# Antibody Fv mutations against a DUF4333 domain-containing protein

The target was a DUF4333 domain-containing protein from Acaryochloris marina.

Target sequence: MEADIASYFLADTGIEVKFVACPEDVEYKDDNGFSCDLETVDGKKIKISAVVDADADQVSWEVKTGLLSSIKLEQIIKEEFNSSESISVKPDCGSTDIIAYQGDLIKCTVLNSENQKGIVQLVVTDNHGGVRLQDLSSVKWQT

Starting Fv, with the heavy chain (HC) and light chain (LC) each numbered sequentially: VH: EVQLLESGGGLVQPGGSLRLSCAASGFTLRYYGMAWVRQAPGKGLEWVSLLRANRREKYYADSVKGRFTISRDNSKNTLFLQMNRLRVEDTAVYFCVRVKDLVLHYMDLWGRGTLVTVSS VL: DIQMTQSPSTLSASVGDRVTMTCRASQTLYGDLAWYQQKPGKAPKLLIYQADVLQSGIPSRFSGSGSGTEFTLTISSLQPDDVATYYCQQYKELYTFGLGTKVEIK

The predicted pose of the binder on its target:
């Protein structure tokens, strides 16, 4: 179970897993959920929500909160620069998905059409992947 | 080598049944969402069914709901599609497909397909 | 249901030409858009996901662009190996494919 969750999480998100810890005394005929703790190699933590499926003799699990797509964040940044600043940018929020919770700051780099670099900050606004961008007119471009 | 290989297609009469199989090699099937997509002769692609890996939820296109059942056997690394009460319009090549499942849900690996012909 | 409209249905071009095709969704996809290539008698192959991310192993002459409801697949210099039908697909709410764009060499 724990090894399976770790393998799936890495394959799907690109995030390297240090370990997954699930409760030892899970009753497989109980419809109550349980929680596992996943820690990444860089020390980030995320909860795994699991439920025993006794009919299939298996465990179903999901990540309900704390997982954001770096690619979706890049698209949000690109669209917002285009609509609010009339600027085409190439954003880079990293090569993996992102673990972040409400109130967390996310920093991404952006390149404008002249290959000048800027930094854009996003604030996570809820535990379901909502974000708010900083005022994009305030982004400073390296020359 | 990472592959999906479908089998079980053939000729069947309307009202009949078939069971398609999809053997996965080079990866562990239980770690992925899996889907079936079909293509009628000379036509485009149509999604048929989805089995999610992490929640094991099953979804079906309206055109097959109640007639088709998606399932898997993790010990055999094999996905199945049970097709009942087949109709002429179910005639198609059926593709087994691997799906990303946590955040993005695109189809990253396709099998070669197996032909199902429903004809009197 | 999200409907997908592809255009043109058929496209003829010469080797070396820049080729573009479009895909329109009936609602905003938030980038949940993929492009597939299908050669005659073969299975589809993923080219682009999330509207503009090139899948590993796909030649760099392929690129995707677009946002919201309108998306474009571009082949910067058409090669004979690119003769195929190209499908867009939304994955925001289950799956819907476009009807395809068939690309031919003049």
């Amino acid at each position: 179970m724990e090894a399976d969750i770790a393998s799936y999480f890495l394959a799907d998100t690109g995030i390297e897993v240090k370990f997954v810890a699930c409760p030892e005394d899970v009753e497989y005929k109980d419809d109550n959920g349980f929680s596992c703790d996943l820690e990444t190699v860089d020390g980030k933590k995320i909860k795994i929500s699991a439920v025993v499926d006794a009919d299939a003799d298996q465990v179903s699990w999901e990540v309900k909160t704390g997982l954001l797509s770096s690619i979706k964040l890049e698209q949000i940044i690109k669209e917002e620069f285009n609509s609010s600043e009339s600027i085409s940018v190439k954003p880079d929020c990293g090569s993996t998905d992102i673990i972040a919770y409400q109130g967390d700051l996310i920093k991404c780099t952006v390149l404008n059409s002249e290959n000048q670099k800027g930094i854009v900050q996003l604030v996570v606004t809820d535990n379901h992947g909502g974000v708010r961008l900083q005022d994009l007119s305030s982004v400073k471009w390296q020359t | 080598e990472v592959q999906l290989l479908e089998s079980g297609g053939g000729l069947v009469q309307p009202g009949g049944s078939l069971r398609l199989s999809c053997a996965a090699s080079g990866f562990t099937l239980r770690y992925y969402g899996m889907a079936w997509v079909r293509q009628a002769p000379g036509k485009g692609l149509e999604w048929v069914s989805l089995l999610r890996a992490n929640r094991r939820e099953k979804y079906y296109a309206d055109s097959v709901k109640g007639r088709f059942t998606i399932s898997r056997d993790n010990s055999k690394n094999t996905l199945f599609l049970q097709m009942n009460r087949l109709r002429v319009e179910d005639t198609a090549v059926y593709f087994c497909v691997r799906v990303k499942d946590l955040v993005l849900h695109y189809m990253d690996l396709w099998g070669r397909g197996t032909l199902v012909t429903v004809s009197s | 249901d999200i409907q997908m409209t592809q255009s043109p249905s058929t496209l003829s071009a010469s080797v070396g030409d820049r080729v573009t095709m479009t895909c329109r969704a009936s609602q905003t996809l938030y980038g949940d858009l993929a492009w597939y290539q299908q050669k005659p008698g073969k299975a589809p192959k993923l080219l682009i996901y999330q509207a503009d991310v090139l899948q590993s192993g796909i030649p760099s002459r392929f690129s995707g662009s677009g946002s919201g409801t309108e998306f474009t697949l571009t082949i910067s210099s058409l090669q004979p190996d690119d003769v195929a039908t190209y499908y867009c697909q939304q994955y925001k709410e289950l799956y819907t494919f476009g009807l395809g764009t068939k690309v031919e060499i003049k």

All structures and binding effects described here were inferred by computation, not observed in experiments.

## Candidate 1

With HC Arg30→Gly / LC Tyr30→His, the Fv was expected to be a much stronger binder than the starting design. LC Tyr30 had only grazed target Lys72 and Gln75, whereas the smaller, polar histidine rested against target Ile76 and hydrogen-bonded to Glu79 through both side chain and backbone. HC Gly30 gave up the arginine's salt bridge to target Asp4.

The pose also shifted: HC Tyr32 met target Tyr8, HC Arg55 paired with target Asp30, and HC Asn54 lost its packing and backbone pairing with target Trp61. Neither mutation could be credited alone, and both were carried forward as the working design.

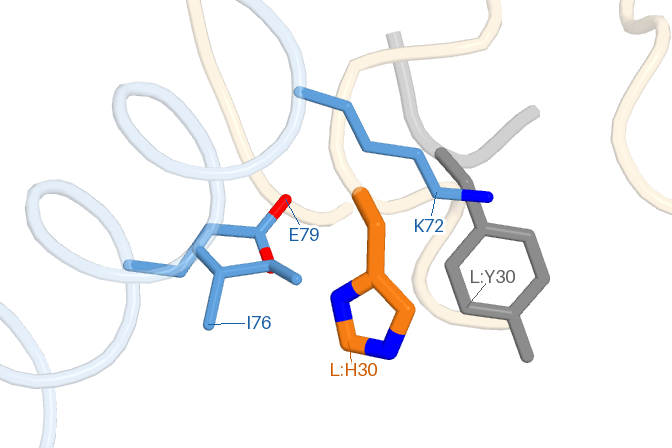
LC Tyr30→His is shown with the old side chain in gray, the new one in orange, and target Lys72, Ile76 and Glu79 in blue. These views use one predicted model apiece and draw its polar contacts as dashes; only those that persist from model to model count as bonds in the text.

## Candidate 2

HC Leu102→Val / LC Tyr49→Asn was expected to be a much weaker binder than the working design and was dropped. HC Leu102 had nestled among target Tyr8, Phe9, Asp12 and Trp61, and LC Tyr49 had covered target Ile71. The candidate could not be placed reliably, so its contacts were unknown, but either shorter side chain may have left hydrophobic surface unfilled.

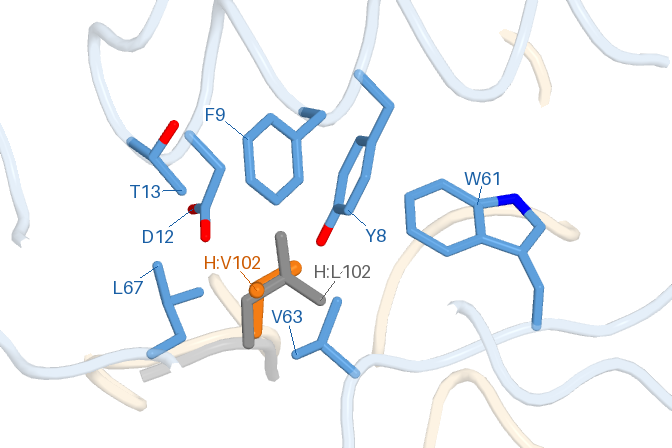
HC Leu102→Val is shown among target residues including Tyr8, Phe9, Asp12 and Trp61.

## Candidate 3

For HC Arg52→Lys / LC Gly31→Asn / LC Asp32→Glu, the expectation was a far weaker binder, and the working design stood. No dependable pose emerged. HC Arg52 and LC Gly31 had made only glancing contact, while LC Asp32 had formed a salt bridge with target Lys72. Every charge was conserved, which suggested a problem of shape, perhaps glutamate's extra length or crowding where the glycine had been.

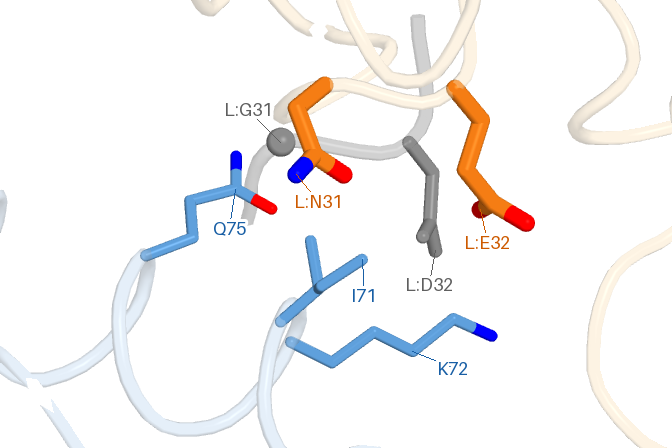
LC Gly31→Asn / LC Asp32→Glu is shown beside target Ile71, Lys72 and Gln75.

## Candidate 4

HC Ala53→Leu, in CDR-H2, was expected to be about as strong a binder as the working design and was not adopted. Alanine had brushed target Ser60 and Trp61, and leucine lay against target Trp61 and Glu62. There appeared to be room for a larger side chain, but the contacts did not explain why the added packing brought no gain.

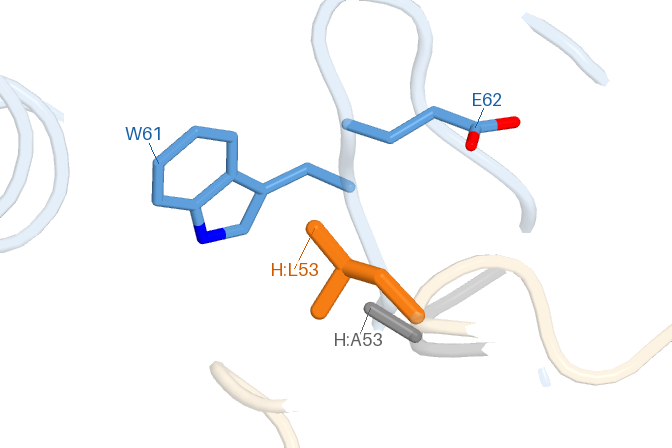
HC Ala53→Leu is shown with target Trp61 and Glu62.

## Candidate 5

The pair HC Arg55→Gly / LC Asp32→Gln was expected to make a much weaker binder and was discarded. HC Arg55 had formed salt bridges with an acidic cluster of target Asp30, Asp31 and Asp53, and LC Asp32 had paired with target Lys72. Each mutation removed a complementary charge, a plausible reason why the candidate had no well-defined pose.

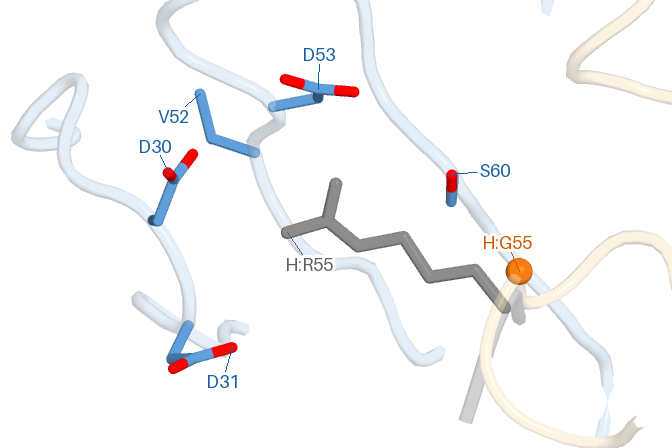
HC Arg55→Gly is shown with target Asp30, Asp31, Val52, Asp53 and Ser60.

## Candidate 6

HC Val103→Gly alone was expected to give a far weaker binder, so the valine stayed. This CDR-H3 residue had lain along the target loop of Leu67, Leu68 and Ser69. The glycine variant could not be positioned with confidence. Removing the side chain probably cost nonpolar packing and may also have made CDR-H3 too flexible.

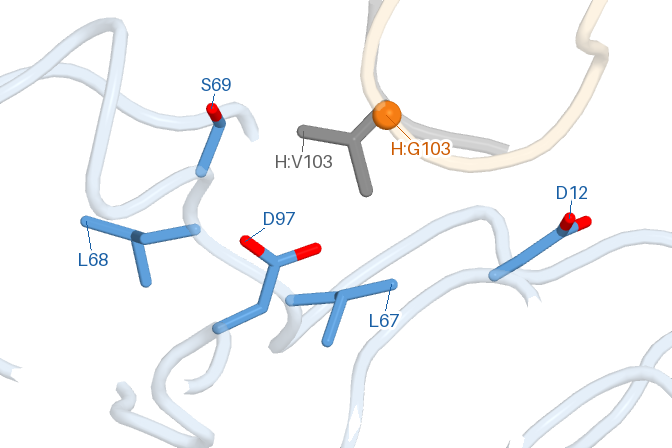
HC Val103→Gly is shown near target Asp12, Leu67, Leu68, Ser69 and Asp97.

## Candidate 7

Carrying HC Tyr32→Leu / LC Gly31→Ala, the Fv was expected to be a much weaker binder, and neither mutation was kept. HC Tyr32 had leaned on target Tyr8, and LC Gly31 had skimmed target Gln75 and Glu79. Without a trustworthy pose, loss of the aromatic contact and intolerance of a side chain at LC position 31 both remained possible causes.

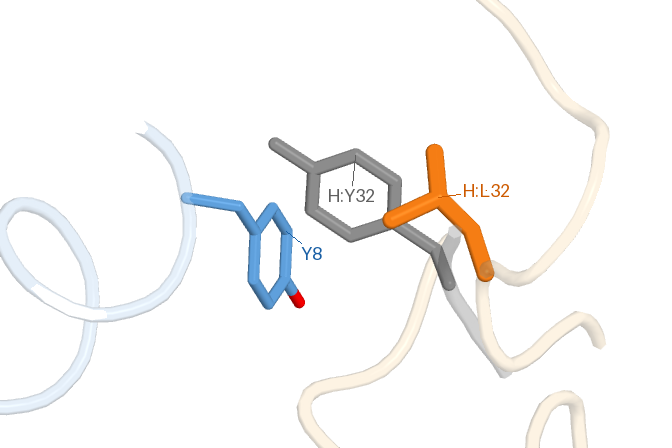
HC Tyr32→Leu is overlaid on the earlier design's pose beside target Tyr8.

## Candidate 8

HC Asp101→Phe / HC Leu104→Phe / LC His30→Asn was set aside because it was expected to be a far weaker binder. HC Asp101 had lacked any persistent contact, HC Leu104 had fitted against target Ser69, Ile71 and Lys72, and LC His30 had engaged target Ile76 and Glu79. The new contacts could not be resolved. The aromatic rings may have crowded CDR-H3, or asparagine may have fallen short of histidine's partners.

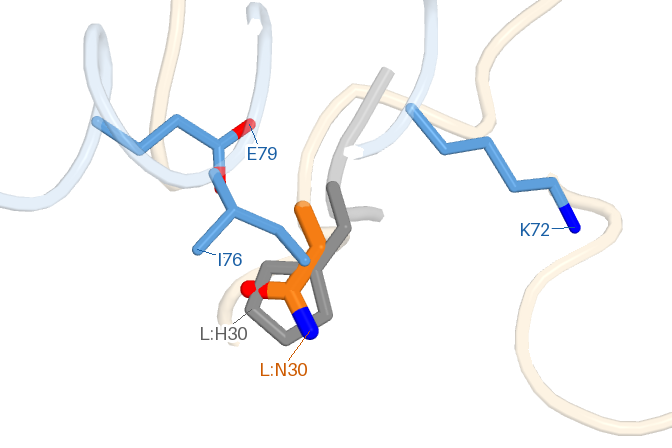
LC His30→Asn is shown with target Lys72, Ile76 and Glu79.

## Candidate 9

HC Tyr31→Ser / HC Ala53→Val / LC Thr28→Ile was expected to be a much stronger binder and became the working design. HC Val53 sat against target Ser60 and Trp61, and LC Ile28 against target Glu79, where their predecessors had hardly made contact. LC His30 also gained packing against target Lys72 and Glu79.

HC Ser31 gave up the tyrosine's contacts with target Asp4 and Trp61 and only grazed Tyr8, and LC Asp52 lost a hydrogen bond to target Gln75. A closer fit from the branched nonpolar side chains may have outweighed such losses, although no mutation was tested alone.

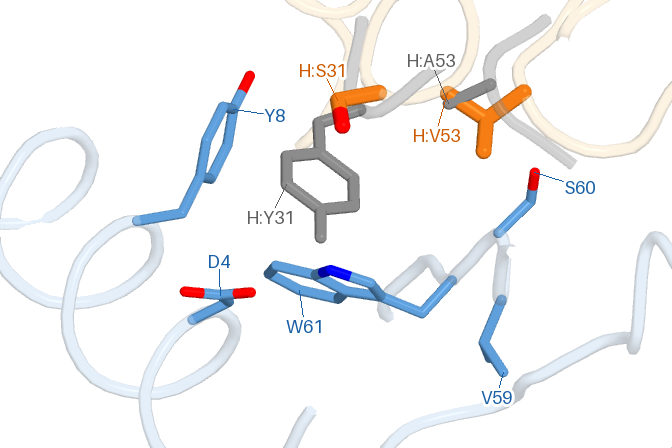
HC Tyr31→Ser / HC Ala53→Val is shown with target Asp4, Tyr8, Val59, Ser60 and Trp61.

## Candidate 10

After LC Leu29→Trp / LC Asp52→Gly, a much weaker binder was expected, and the working design was unchanged. LC Asp52 had formed a salt bridge with target Lys78, and LC Leu29 had brushed target Glu79. Neither replacement kept a lasting contact. Gains elsewhere, including a hydrogen bond from HC Asn54 to target Glu62, did not compensate. The lost charge pair was a likely cost, though the bulky tryptophan could also have distorted CDR-L1.

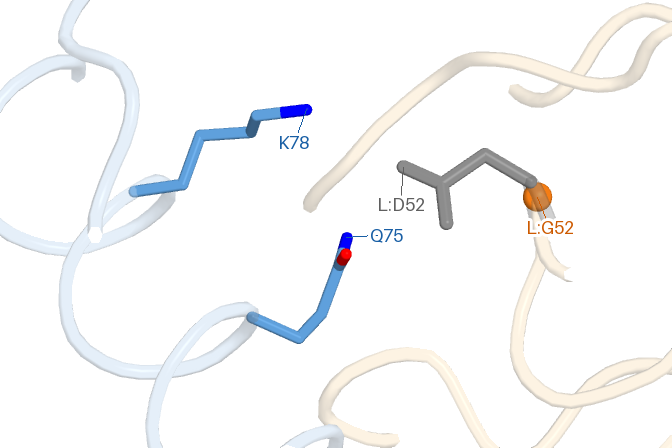
LC Asp52→Gly is shown beside target Gln75 and Lys78.

## Candidate 11

LC Ile28→Thr / LC His30→Tyr, which restored the starting CDR-L1, was expected to be a far weaker binder and was rejected. Threonine scarcely reached target Glu79. Tyrosine kept the contact with target Ile76 and the backbone hydrogen bond to Glu79, but lost histidine's side-chain hydrogen bond and its packing against target Lys72 and Glu79. This suggested that the fit around target Glu79 had contributed to the earlier gains.

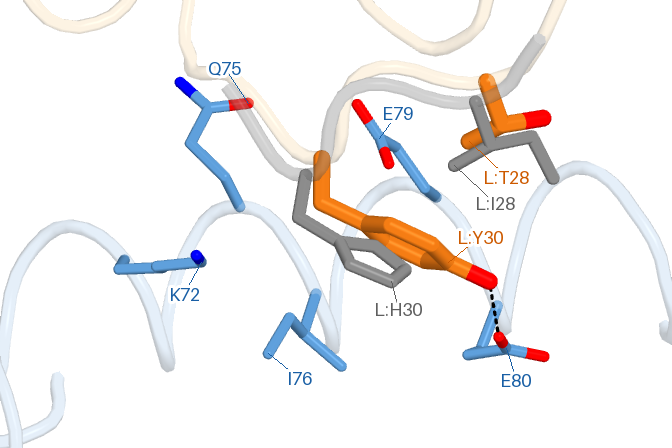
LC Ile28→Thr / LC His30→Tyr is shown with target Lys72, Gln75, Ile76, Glu79 and Glu80.

## Candidate 12

With HC Val103→Leu / HC Leu104→Phe, the candidate was expected to be a much weaker binder and went no further. HC Val103 had contacted target Leu67 and Ser69, and HC Leu104 target Ser69, Ile71 and Lys72. No reliable pose was found. Both replacements were hydrophobic but larger, so at least one of these sites may have been limited by size or shape.

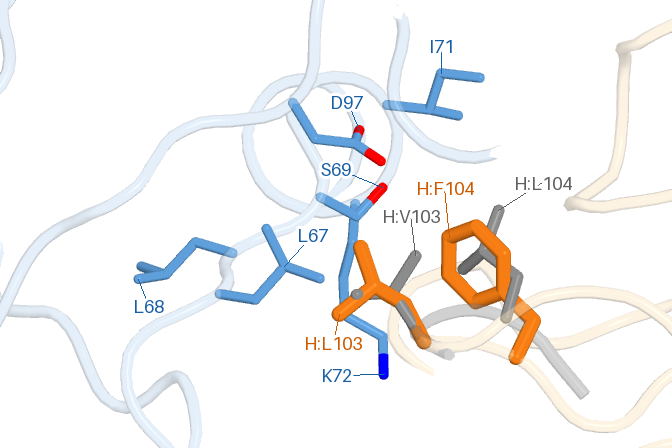
HC Val103→Leu / HC Leu104→Phe is shown with target Leu67, Leu68, Ser69, Ile71, Lys72 and Asp97.

## Candidate 13

The combination HC Gly30→His / HC Leu102→Lys / LC Asp32→Pro was expected to yield a far weaker binder and was not retained. Its placement on the target was uncertain. Lysine would have brought a charge into the largely nonpolar site that HC Leu102 occupied by target Tyr8, Trp61 and Val63, and proline could not replace the salt bridge to target Lys72. HC Gly30 had only skimmed target Ser60, and histidine's effect there was unclear.

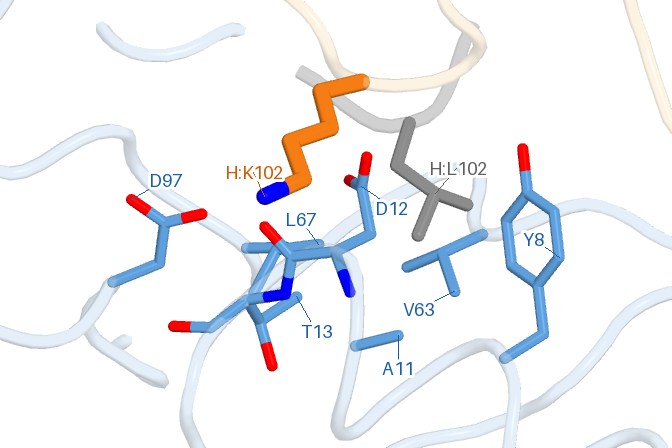
HC Leu102→Lys is overlaid on the earlier design's pose among target residues including Tyr8, Asp12, Val63 and Leu67.

## Candidate 14

From HC Tyr32→Asp / HC Asp101→Ala / LC Asp32→Arg, a much weaker binder was expected, so the working design stood. There was no credible pose to inspect. Arginine would probably have turned the attraction to target Lys72 into repulsion, and aspartate lacked the ring that HC Tyr32 had set against target Tyr8. HC Asp101 had no stable contact to lose.

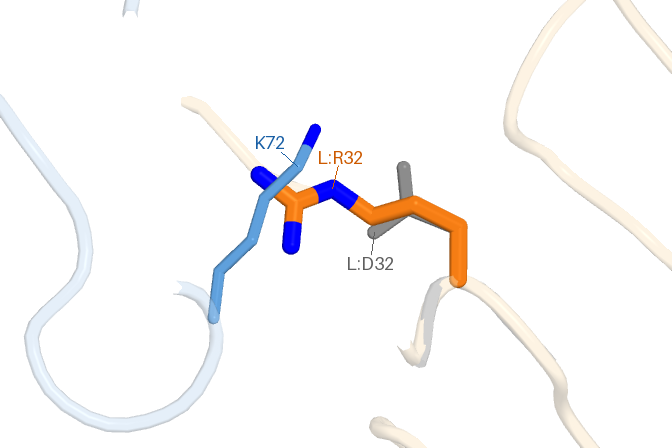
LC Asp32→Arg is overlaid on the earlier design's pose next to target Lys72.

## Candidate 15

HC Asp101→Pro / LC His30→Arg / LC Gln50→Arg was expected to be a far weaker binder and was dropped. LC His30 and LC Gln50 had both touched target Lys72, with the histidine also bonding to target Glu79 and the glutamine meeting target Ile71. The candidate settled into no clear pose. The arginines may have been repelled by that lysine, and proline may have bent CDR-H3.

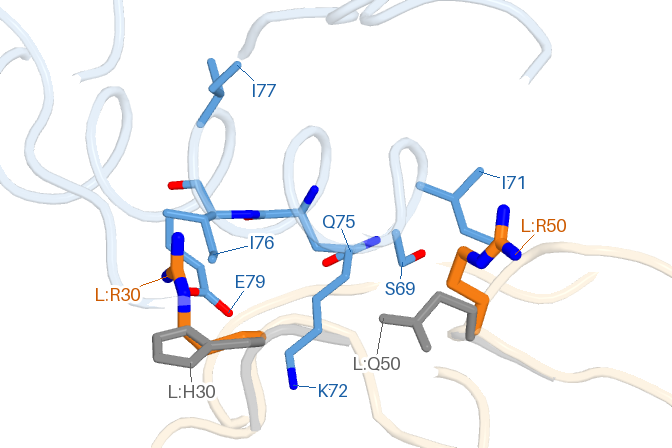
LC His30→Arg / LC Gln50→Arg is overlaid on the earlier design's pose near target residues including Ile71, Lys72, Ile76 and Glu79.

## Candidate 16

HC Asp101→Ser alone was expected to give a stronger binder and joined the working design. The aspartate had held no consistent contact and serine only brushed target Tyr8, so direct contacts did not explain the gain. Removing a negative charge near target Asp12 may have helped. Phenylalanine, alanine and proline had also removed it, but alongside other mutations that could have hidden any benefit.

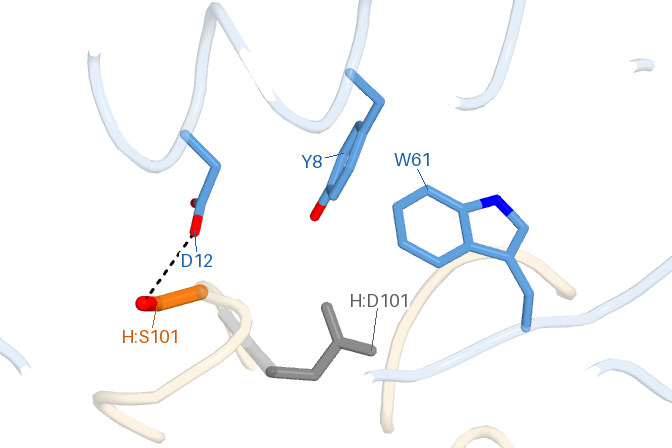
HC Asp101→Ser is shown with target Tyr8, Asp12 and Trp61.

## Candidate 17

With HC Val103→Leu / LC His30→Tyr, the Fv was expected to be a much weaker binder, and neither mutation was kept. Leucine added target Leu68 and Asp97 to the valine's contacts, but neighbouring HC Leu104 came away from target Ile71. Tyrosine retained only the contact with target Ile76, losing the hydrogen bonds to Glu79. Each mutation had appeared in an earlier unfavorable pair, so either could have been responsible.

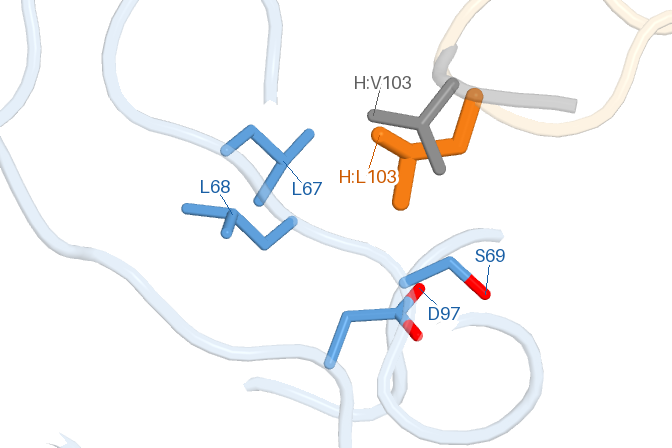
HC Val103→Leu is shown with target Leu67, Leu68, Ser69 and Asp97.

## Final design and target preferences

Candidate 16 was the best overall and was expected to be a much stronger binder than the starting design. It carried HC Arg30→Gly / HC Tyr31→Ser / HC Ala53→Val / HC Asp101→Ser / LC Thr28→Ile / LC Tyr30→His, and its interface was predicted with confidence.

Final sequence: VH: EVQLLESGGGLVQPGGSLRLSCAASGFTLGSYGMAWVRQAPGKGLEWVSLLRVNRREKYYADSVKGRFTISRDNSKNTLFLQMNRLRVEDTAVYFCVRVKSLVLHYMDLWGRGTLVTVSS VL: DIQMTQSPSTLSASVGDRVTMTCRASQILHGDLAWYQQKPGKAPKLLIYQADVLQSGIPSRFSGSGSGTEFTLTISSLQPDDVATYYCQQYKELYTFGLGTKVEIK

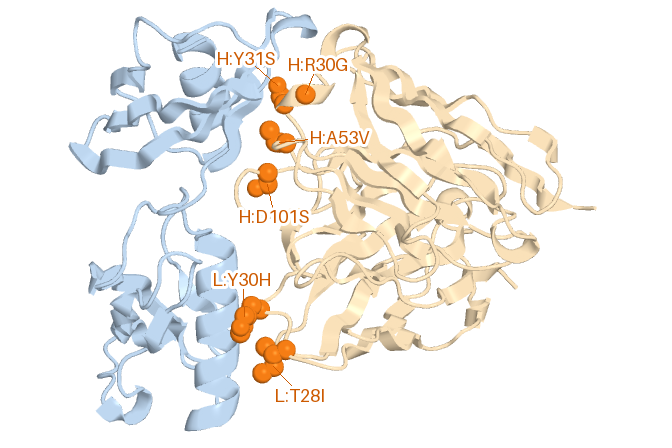
The whole final complex is shown with the target in pale blue, the binder in pale orange, and side chains that differ from the start as orange spheres.

The predictions favored medium-sized aliphatic side chains in CDR-H3: HC Leu102 against target Tyr8, Phe9 and Trp61, HC Val103 against target Leu67 and Ser69, and HC Leu104 against target Ile71 and Lys72. Nearby, they favored aromatic HC Tyr32 on target Tyr8, compact HC Val53 on target Ser60 and Trp61, and small residues at HC positions 30, 31 and 101.

Around this core, the favored designs matched the target's charges, with HC Arg55 and HC Arg56 at the acidic cluster around target Asp31, HC Lys100 at target Asp12, and LC Asp32 and LC Asp52 at target Lys72 and Lys78, respectively. Target Glu79 was best served by hydrogen bonds from LC His30 and packing from LC Ile28.

The predictions disfavored removing or reversing the charges at HC Arg55, LC Asp32 and LC Asp52, resizing HC residues 102 to 104, and replacing HC Tyr32, LC His30 or LC Gly31. Most of this evidence came from combined mutations. Only the preferences for valine over glycine at HC position 103 and serine over aspartate at HC position 101 were isolated.